# Tuning a minibinder against a Bacteroides peptidase-domain protein

A phenylalanine on one of the target's helices lay against both of the helices that an 86-residue minibinder brought to the interface. Around it were other hydrophobic side chains, with a glutamate-bearing loop off to one side. The target was a Peptidase S24/S26A/S26B/S26C domain-containing protein from Bacteroides.

Target sequence: MERAIDRLLQFIEYLKKSEGEVKNAKVFEKKCGLSNGYIANSKKSNGSIGSDTIAKILSSFPQLNVEWICTGRGDMLKKGMAFFSEILGSRNVSIETARDNSMFPVIEQGSMVAVSQEPENELICGQIYAIYMPDDSIFFRYVSKVESAKILVVPANREPQYGTGQELNKKKIKEIKRVVGVVKSFL

Starting binder sequence: SGLTKEEKERIFKKMLNKKLQEFFKIKRKVEKGEGLEEVKDLLKALDDFKDILRKAAGENDEPLENMEIKATIMQRRLRRMKRKLQ

Structure prediction before any mutation:
């Protein structure tokens, strides 16, 4: 039967992988202000974690889901926090600002858009892309069709000013990168 | 009288998004071995932001609490960047 201390060890392992600065249980204890050997002692006894200790852990790592640590139900982290942390640490993602509502309601003007920096050899129809123009402007569209020299891109917003679609010459595009998330969805 | 819950959330969301923009701008500088002062400045700004969130939050104000958590996660990343530059 999994105990609270066993789930805490899973969280420590997650922190090791995701943040790197928590290398082991001893470092975790120090960061949370726990007594040296707290985790080892809890494992030897009943594997419980006292409520005061949970409060200390949450002070340092407030993304931890209290229900999960106590009962095992739900997710290890509060909703959206694993993705947020991953985005902050990823070398393969950049953040761009949406400057208009052409992708409303999927992307609202002013939203922070996470854009993949991974090489893309093939555009996937139906996915959203960030399109970089030589004048340094950036806009976001669905890719609807891919041809040898042109792509058809489509706004999500139905308002007449955005039209129904646009053909772009691949030679006139500086770069095209896949959208992997929108910061609005983190809230 | 005061701001509605929705107006308060919108204002703080905008402030958080601005901090996130600065985070990625600074991250790119840190990748070049630069940006120590910017890291320190953003760490301080996130402390101030968290203070503002706490003063504005009532009990069980989940949206503002989640923004504070995101600010804390950003700070941990910034402290790692700071150590790398030092």
């Amino acid at each position: 039967m999994e105990r609270a201390i066993d789930r805490l060890l899973q969280f420590i392992e997650y922190l090791k992988k995701s943040e790197g600065e928590v290398k082991n249980a001893k470092v975790f204890e120090k960061k949370c202000g726990l007594s040296n050997g707290y985790i080892a002692n809890s494992k030897k006894s009943n594997g419980s974690i006292g409520s005061d200790t949970i409060a200390k852990i949450l002070s340092s790592f407030p993304q931890l889901n209290v229900e999960w640590i106590c009962t095992g139900r739900g997710d290890m982290l509060k909703k959206g926090m694993a993705f947020f942390s991953e985005i902050l640490g990823s070398r393969n993602v950049s953040i761009e600002t949406a400057r208009d509502n052409s992708m409303f309601p999927v992307i609202e003007q002013g939203s922070m858009v996470a854009v993949s920096q991974e090489p893309e050899n093939e555009l996937i129809c139906g996915q959203i892309y960030a399109i970089y123009m030589p004048d340094d402007s950036i806009f976001f569209r669905y890719v609807s069709k891919v041809e040898s020299a042109k792509i058809l891109v489509v706004p999500a917003n139905r308002e007449p000013q955005y039209g129904t679609g646009q053909e772009l010459n691949k030679k006139k595009i500086k770069e095209i990168k896949r959208v992997v998330g929108v910061v609005k969805s983190f809230l | 009288s005061g701001l509605t819950k929705e107006e308060k959330e919108r204002i703080f969301k905008k402030m958080l998004n601005k901090k996130l923009q600065e985070f990625f701008k600074i991250k790119r500088k840190v990748e070049k071995g630069e940006g120590l002062e910017e890291v320190k400045d953003l760490l301080k700004a996130l402390d101030d932001f968290k203070d503002i969130l706490r003063k504005a939050a009532g009990e069980n104000d989940e949206p503002l609490e989640n923004m504070e958590i995101k600010a804390t996660i950003m700070q941990r990343r910034l402290r790692r960047m700071k150590r790398k530059l030092q």

Every structure here, and every verdict on binding drawn from it, was computed rather than measured.

That phenylalanine, target Phe84, touched Leu20 on the binder's first helix and Lys70, Ile73 and Met74 on its third. Each variant was made from the best design so far, the incumbent, and compared with it. All mutations were in the binder.

(1) The first variant was p.Phe24Arg + p.Lys27Thr, on the first helix. Phe24 had rested against target Ile87, Leu88 and Ile95, while Lys27 hydrogen-bonded to the backbone of target Ser90. What followed for predicted binding was severe impairment, and the starting design stayed. The variant could not be placed reliably on the target. Putting a charge into a hydrophobic patch is a plausible cause, though shortening Lys27 may have contributed.

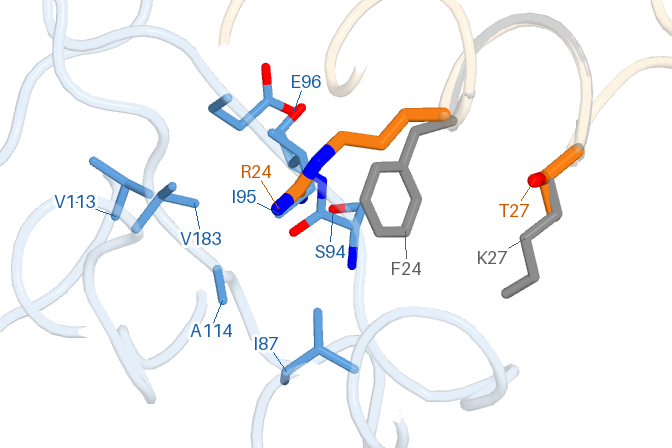
The p.Phe24Arg + p.Lys27Thr variant overlaid on the incumbent's pose near target Ile87 and Ile95, with old side chains gray, new ones orange and target residues blue. Here and below, any dashes link polar atoms that lie close in one sampled model; the text follows the consensus of the predictions, so the two can differ.

(2) In p.Glu9Arg + p.Arg76Gln, the first helix's Glu9 had no steady partner. Arg76, on the third, had formed a salt bridge with target Glu19, touched Phe61, and hydrogen-bonded to Gln63 and the Ser60 backbone. The pair was predicted to make a tighter binder and became the incumbent. Gln76 kept those contacts except the salt bridge, and Arg9 found no steady partner. Elsewhere, binder Arg80 lost its hydrogen bond to target Glu19, and some packing disappeared. These contacts do not explain the gain, and neither mutation can take sole credit.

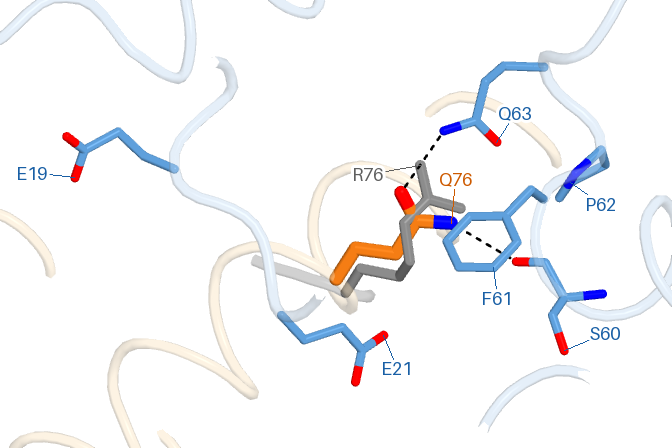
The p.Arg76Gln mutation beside target Glu19, Ser60, Phe61 and Gln63.

(3) The mutation p.Phe23Tyr added a hydroxyl to a first-helix ring that leaned on target Leu88. The binder's modelled hold was essentially unchanged, and the incumbent stayed. Tyr23 still touched Leu88 and hydrogen-bonded to its backbone, while binder Lys27 lost its own bond to that backbone. One bond may simply have replaced the other.

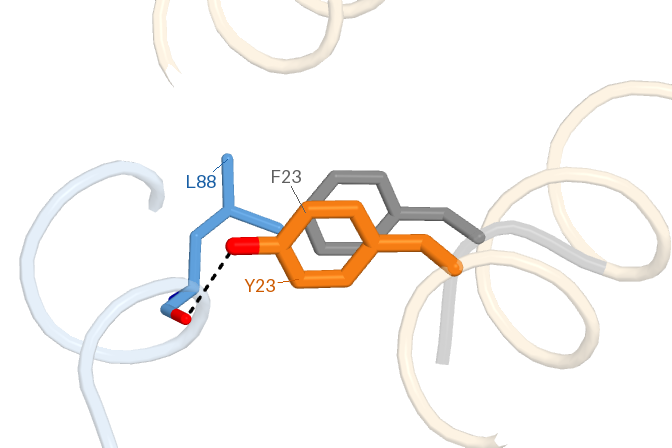
The p.Phe23Tyr mutation beside target Leu88.

(4) The variant p.Lys27Tyr + p.Arg77Gln altered both contact helices. Lys27 had hydrogen-bonded to the target backbone at Leu88 and Ser90; Arg77 had done so at Ser85 while touching Glu19 and Leu88. Predicted affinity stood far below the incumbent's, and the pair was dropped. No dependable bound arrangement emerged. Long, positive side chains suit exposed backbone carbonyls, so losing either may have removed an anchor.

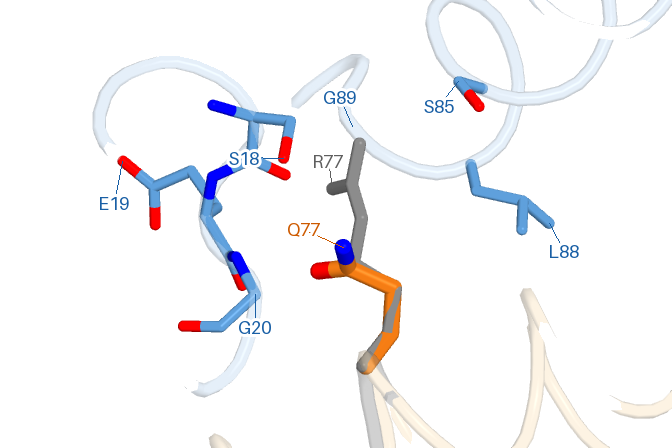
The p.Arg77Gln mutation overlaid on the incumbent's pose near target Glu19, Ser85 and Leu88.

(5) With p.Arg80Gly, the third helix gave up a side chain that had lain against target Glu19 and Gly20. The model estimated that this boosted binding, and the variant became the incumbent. Gly80 only grazed target Gly20 and Glu21, but its neighbours engaged that loop: binder Gln76 gained a backbone-to-backbone hydrogen bond with Glu21, and binder Arg83 bonded to the backbones of Gly20 and Glu21. Glycine usually costs a helix some stability, but here removing bulk probably let the loop settle closer.

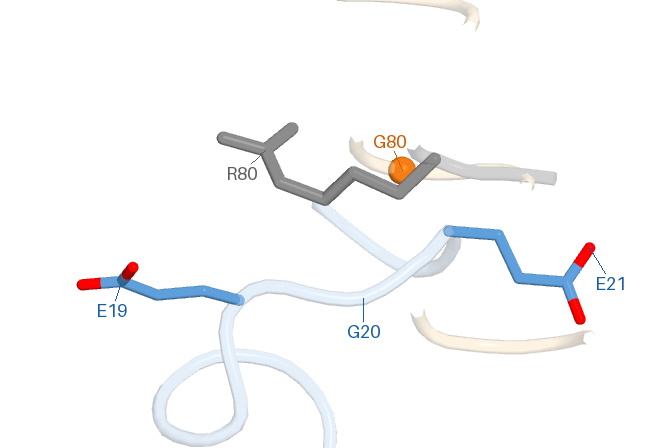
The p.Arg80Gly mutation facing target Glu19, Gly20 and Glu21.

(6) The binder was next changed by p.Gln21Asn, shortening a first-helix amide that touched target Ile95. There was no net effect on predicted binding, so it was not kept. Asn21 retained the contact and hydrogen-bonded to the Ile95 backbone, and binder Lys13 reached target Leu187. A new hydrogen bond may gain little when both partners must give up water to make it.

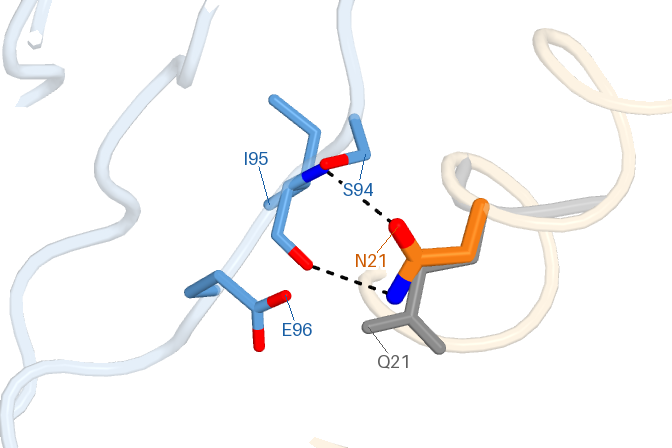
The p.Gln21Asn mutation alongside target Ser94, Ile95 and Glu96.

(7) The mutation p.Phe23Tyr returned, now alongside Gly80, with Phe23 still resting on target Leu88. The binder was predicted to be neither tighter nor looser, and the incumbent remained. Tyr23 again added a hydrogen bond to the Leu88 backbone, while binder Arg83 lost its packing against target Glu21. The ring common to both residues seemed sufficient.

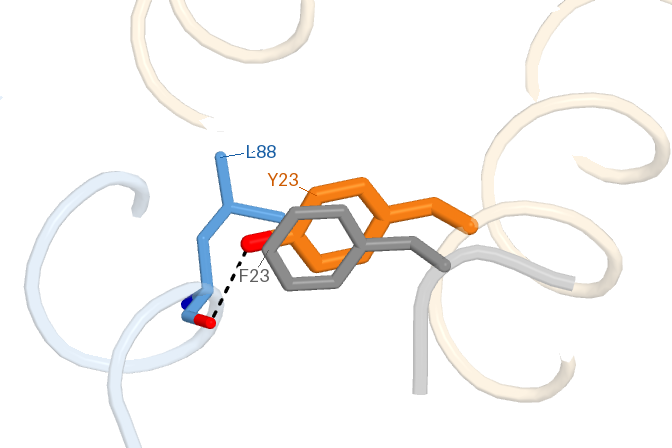
Target Leu88 with the p.Phe23Tyr mutation.

(8) The variant p.Gln76Arg + p.Arg77Phe changed neighbours on the third helix. Gln76 had contacted target Glu21, Ser60, Phe61 and Gln63, and Arg77 had hydrogen-bonded to the backbones of target Ser18 and Ser85. The modelled hold loosened, and the pair was discarded. Arg76 regained its salt bridge with target Glu19 but lost Glu21, whose own salt bridge shifted from binder Arg79 to Arg83. Phe77 lay against target Glu19, Leu88 and Gly89, with no side-chain donor for the old hydrogen bonds. Losing those backbone bonds may have hurt, but neither mutation was isolated.

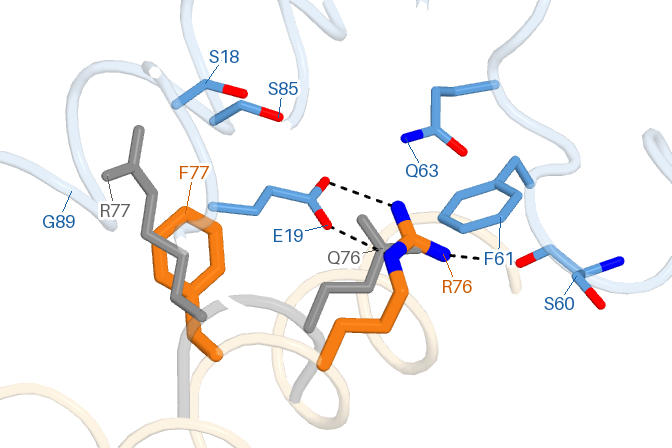
The p.Gln76Arg + p.Arg77Phe mutations among target Ser18, Glu19, Ser60, Gln63 and Ser85.

(9) The mutation p.Asn66Asp put a negative charge early in the third helix, where Asn66 touched target Met81. Computed affinity stood level with that of the incumbent, which stayed. Asp66 made the same contact, probably because aspartate has nearly the same size and shape as asparagine.

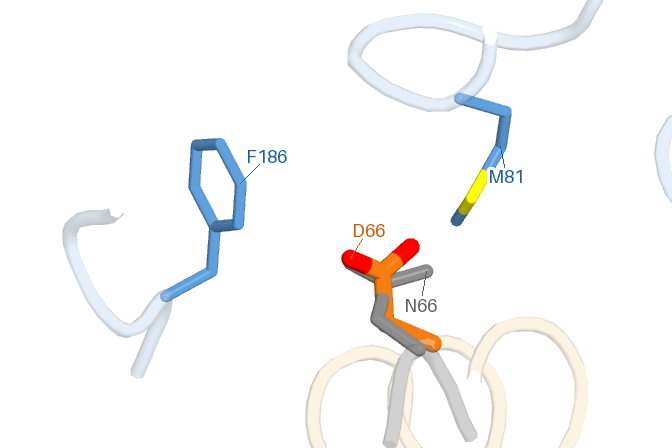
The p.Asn66Asp mutation near target Met81 and Phe186.

(10) In p.Lys70Met + p.Ile73Met, both old third-helix residues had pressed against target Met81 and Phe84, with Lys70 also reaching Phe186 and Ile73 reaching Gln63. The model estimated that binding did not change, and neither mutation was kept. The methionines preserved those contacts, and Met73 added target Ser85. Hydrogen bonds appeared nearby, but binder Met74 lost target Phe84, among other lapsed contacts. Lys70 had probably been working through its hydrocarbon stem, which methionine can imitate.

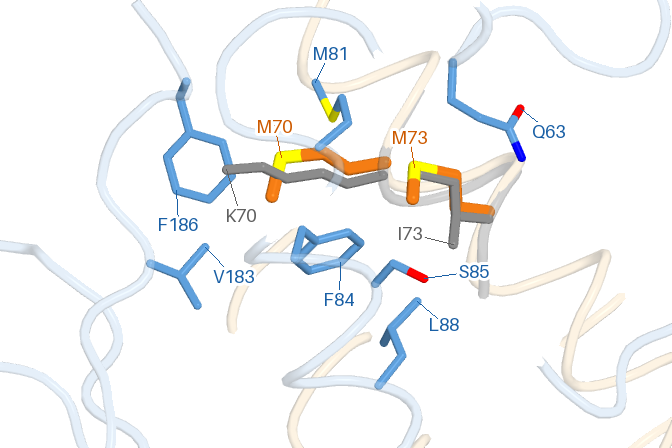
The p.Lys70Met + p.Ile73Met mutations with target Met81, Phe84, Ser85 and Phe186.

(11) The binder was changed by p.Arg28Gln, at a first-helix position that only brushed target Val93. No net effect on binding was predicted, and the incumbent held. Gln28 made similarly faint contact with target Gln117, suggesting that this position had little to lose.

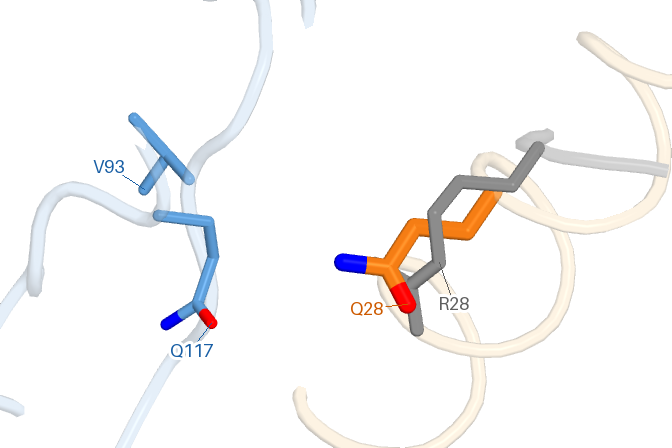
The p.Arg28Gln mutation near target Val93 and Gln117.

(12) The variant p.Asn17Val + p.Ile69Met replaced a first-helix residue touching target Met112 and a third-helix residue touching target Pro62, Gln63 and Met81. The expected result was neither a tighter nor a looser binder, so the pair was set aside. Both new residues kept those partners, Met69 also reached target Lys78, and binder Arg28 hydrogen-bonded to the backbone of target Val93. These surfaces apparently accepted more than one shape.

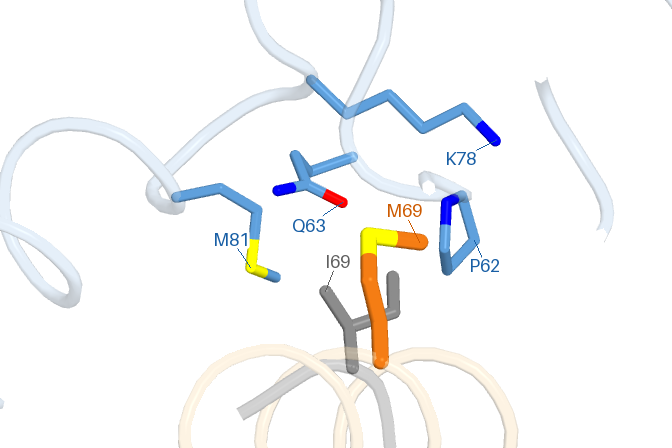
The p.Ile69Met mutation among target Pro62, Gln63, Lys78 and Met81.

(13) With p.Asn66Met, a longer, nonpolar side chain replaced the asparagine resting on target Met81. The binder's predicted hold loosened sharply, and the mutation was rejected. Met66 only skimmed target Lys79, Met81 and Phe186. Since aspartate had been tolerated, this spot may need a short or polar residue despite its hydrophobic neighbour, though the contacts alone do not explain so large a drop.

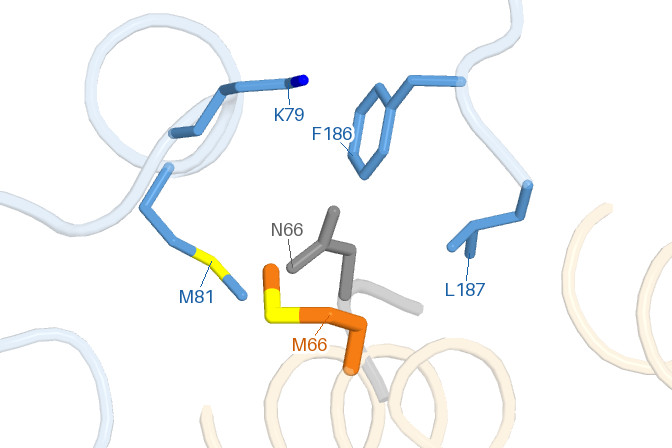
The p.Asn66Met mutation near target Lys79, Met81 and Phe186.

(14) The variant p.Asn17Val + p.Phe23Tyr combined first-helix mutations at residues touching target Met112 and Leu88, respectively. Predicted affinity stood level with the incumbent's, and nothing was carried forward. Both contacts survived, and binder Tyr23 and Arg28 hydrogen-bonded to the target backbone at Leu88 and Val93. Once again, extra hydrogen bonds from this helix seemed to add little.

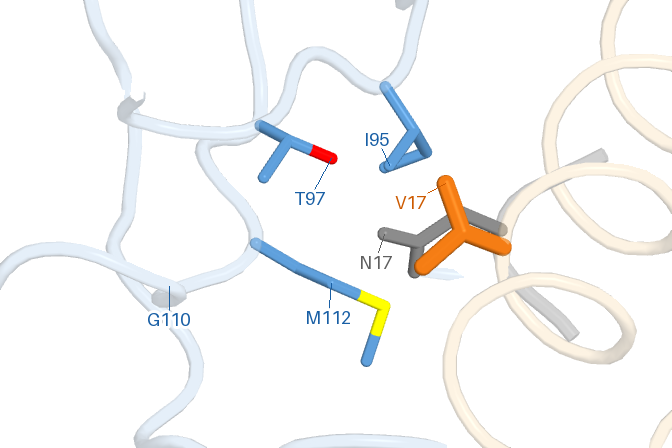
The p.Asn17Val mutation beside target Ile95, Thr97 and Met112.

(15) The mutation p.Pro63Ile replaced a proline near the start of the third helix that lay against target Phe186. The model estimated no real change in binding, and the proline stayed. Ile63 had no steady target partner, which suggests that this contact was dispensable.

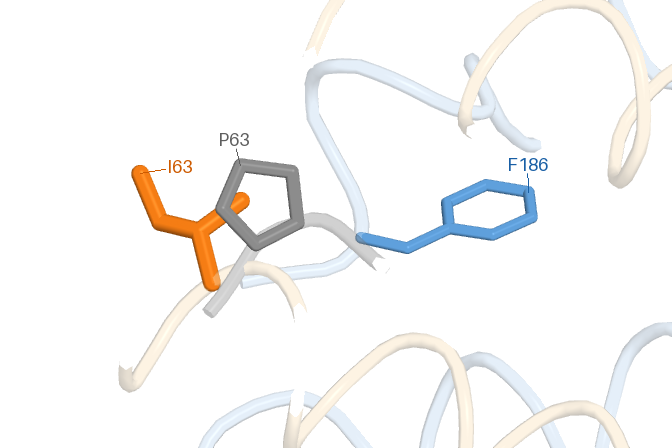
The p.Pro63Ile mutation with target Phe186.

(16) The mutation p.Lys13Gln removed a positive charge from the first helix, where Lys13 touched target Ser185. What followed for computed binding was no net effect, leaving the incumbent in place. Gln13 made only glancing contact with target Met112, Ser185 and Phe186, so the lysine had probably contributed little.

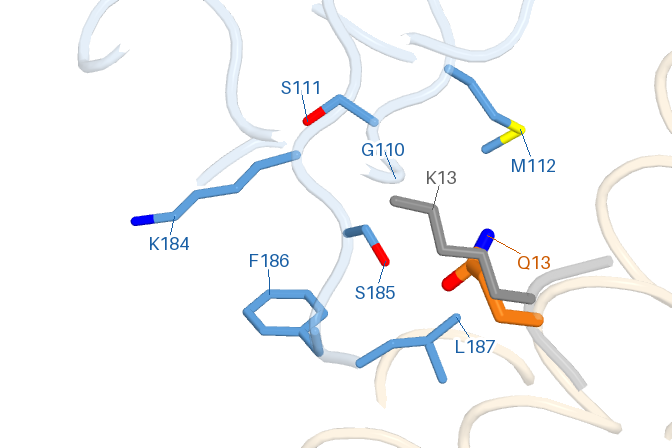
The p.Lys13Gln mutation near target Met112, Ser185 and Phe186.

(17) In p.Arg10Glu + p.Phe24Leu, both on the first helix, Arg10 had no steady partner, while Phe24 sat among target Ile87, Leu88, Val93 and Ile95. The binder was predicted to be neither tighter nor looser, and the pair was not adopted. Glu10 also lacked a partner. Leu24 touched the same patch only lightly, and binder Leu20 picked up target Ile87. Staying hydrophobic, with help from a neighbour, may explain why this variant fared better than the one carrying Arg24.

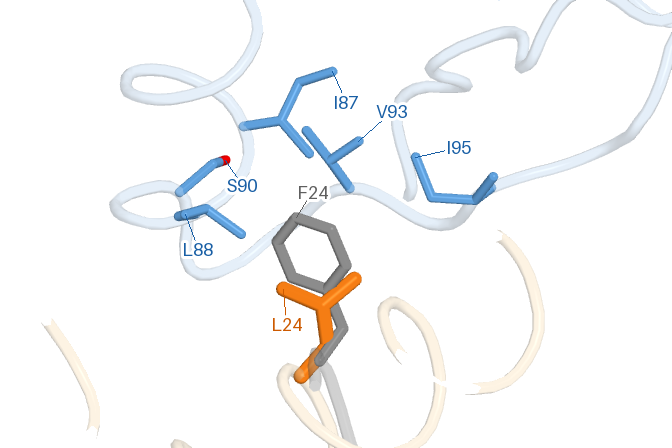
The p.Phe24Leu mutation among target Ile87, Leu88, Val93 and Ile95.

The best design overall was variant 5, which carried p.Glu9Arg + p.Arg76Gln + p.Arg80Gly and was predicted to bind better than the start. In its confidently modelled interface, binder Arg9 touched target Leu187.

Final binder sequence: SGLTKEEKRRIFKKMLNKKLQEFFKIKRKVEKGEGLEEVKDLLKALDDFKDILRKAAGENDEPLENMEIKATIMQQRLRGMKRKLQ

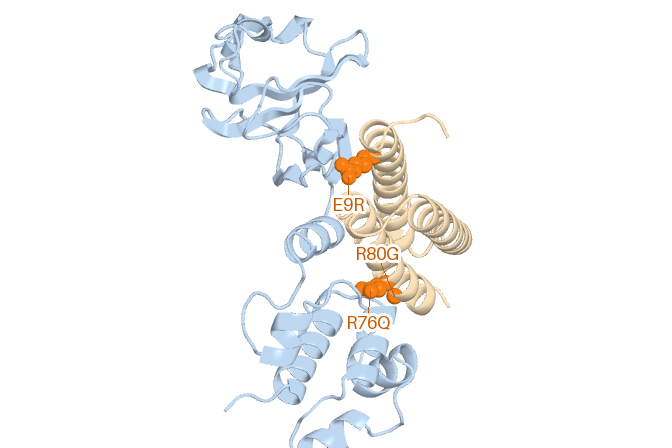
The whole final complex, with the target pale blue, the binder pale orange and the side chains that differ from the start as orange spheres.

The predictions favor a binder that covers target Met81, Phe84, Ile87, Leu88 and Ile95 with nonpolar surface. Binder Leu20, Phe23, Phe24, Ile69, Ile73, Met74 and probably the stem of Lys70 supplied it. Tyrosine at 23, leucine at 24 and methionine at 69, 70 and 73 all appeared in variants with no predicted gain or loss.

Around that patch, they favor hydrogen-bond donors that reach the target's backbone, as binder Lys27, Gln76, Arg77 and Arg83 did. They also favor minimal bulk at binder position 80, where glycine seemed to leave room for the target's Glu19 to Glu21 loop, and a short polar residue at 66. The clearest thing to avoid is methionine at 66. A charge at 24 and replacements for Lys27 or Arg77 also look unfavorable, although those warnings come only from paired mutations.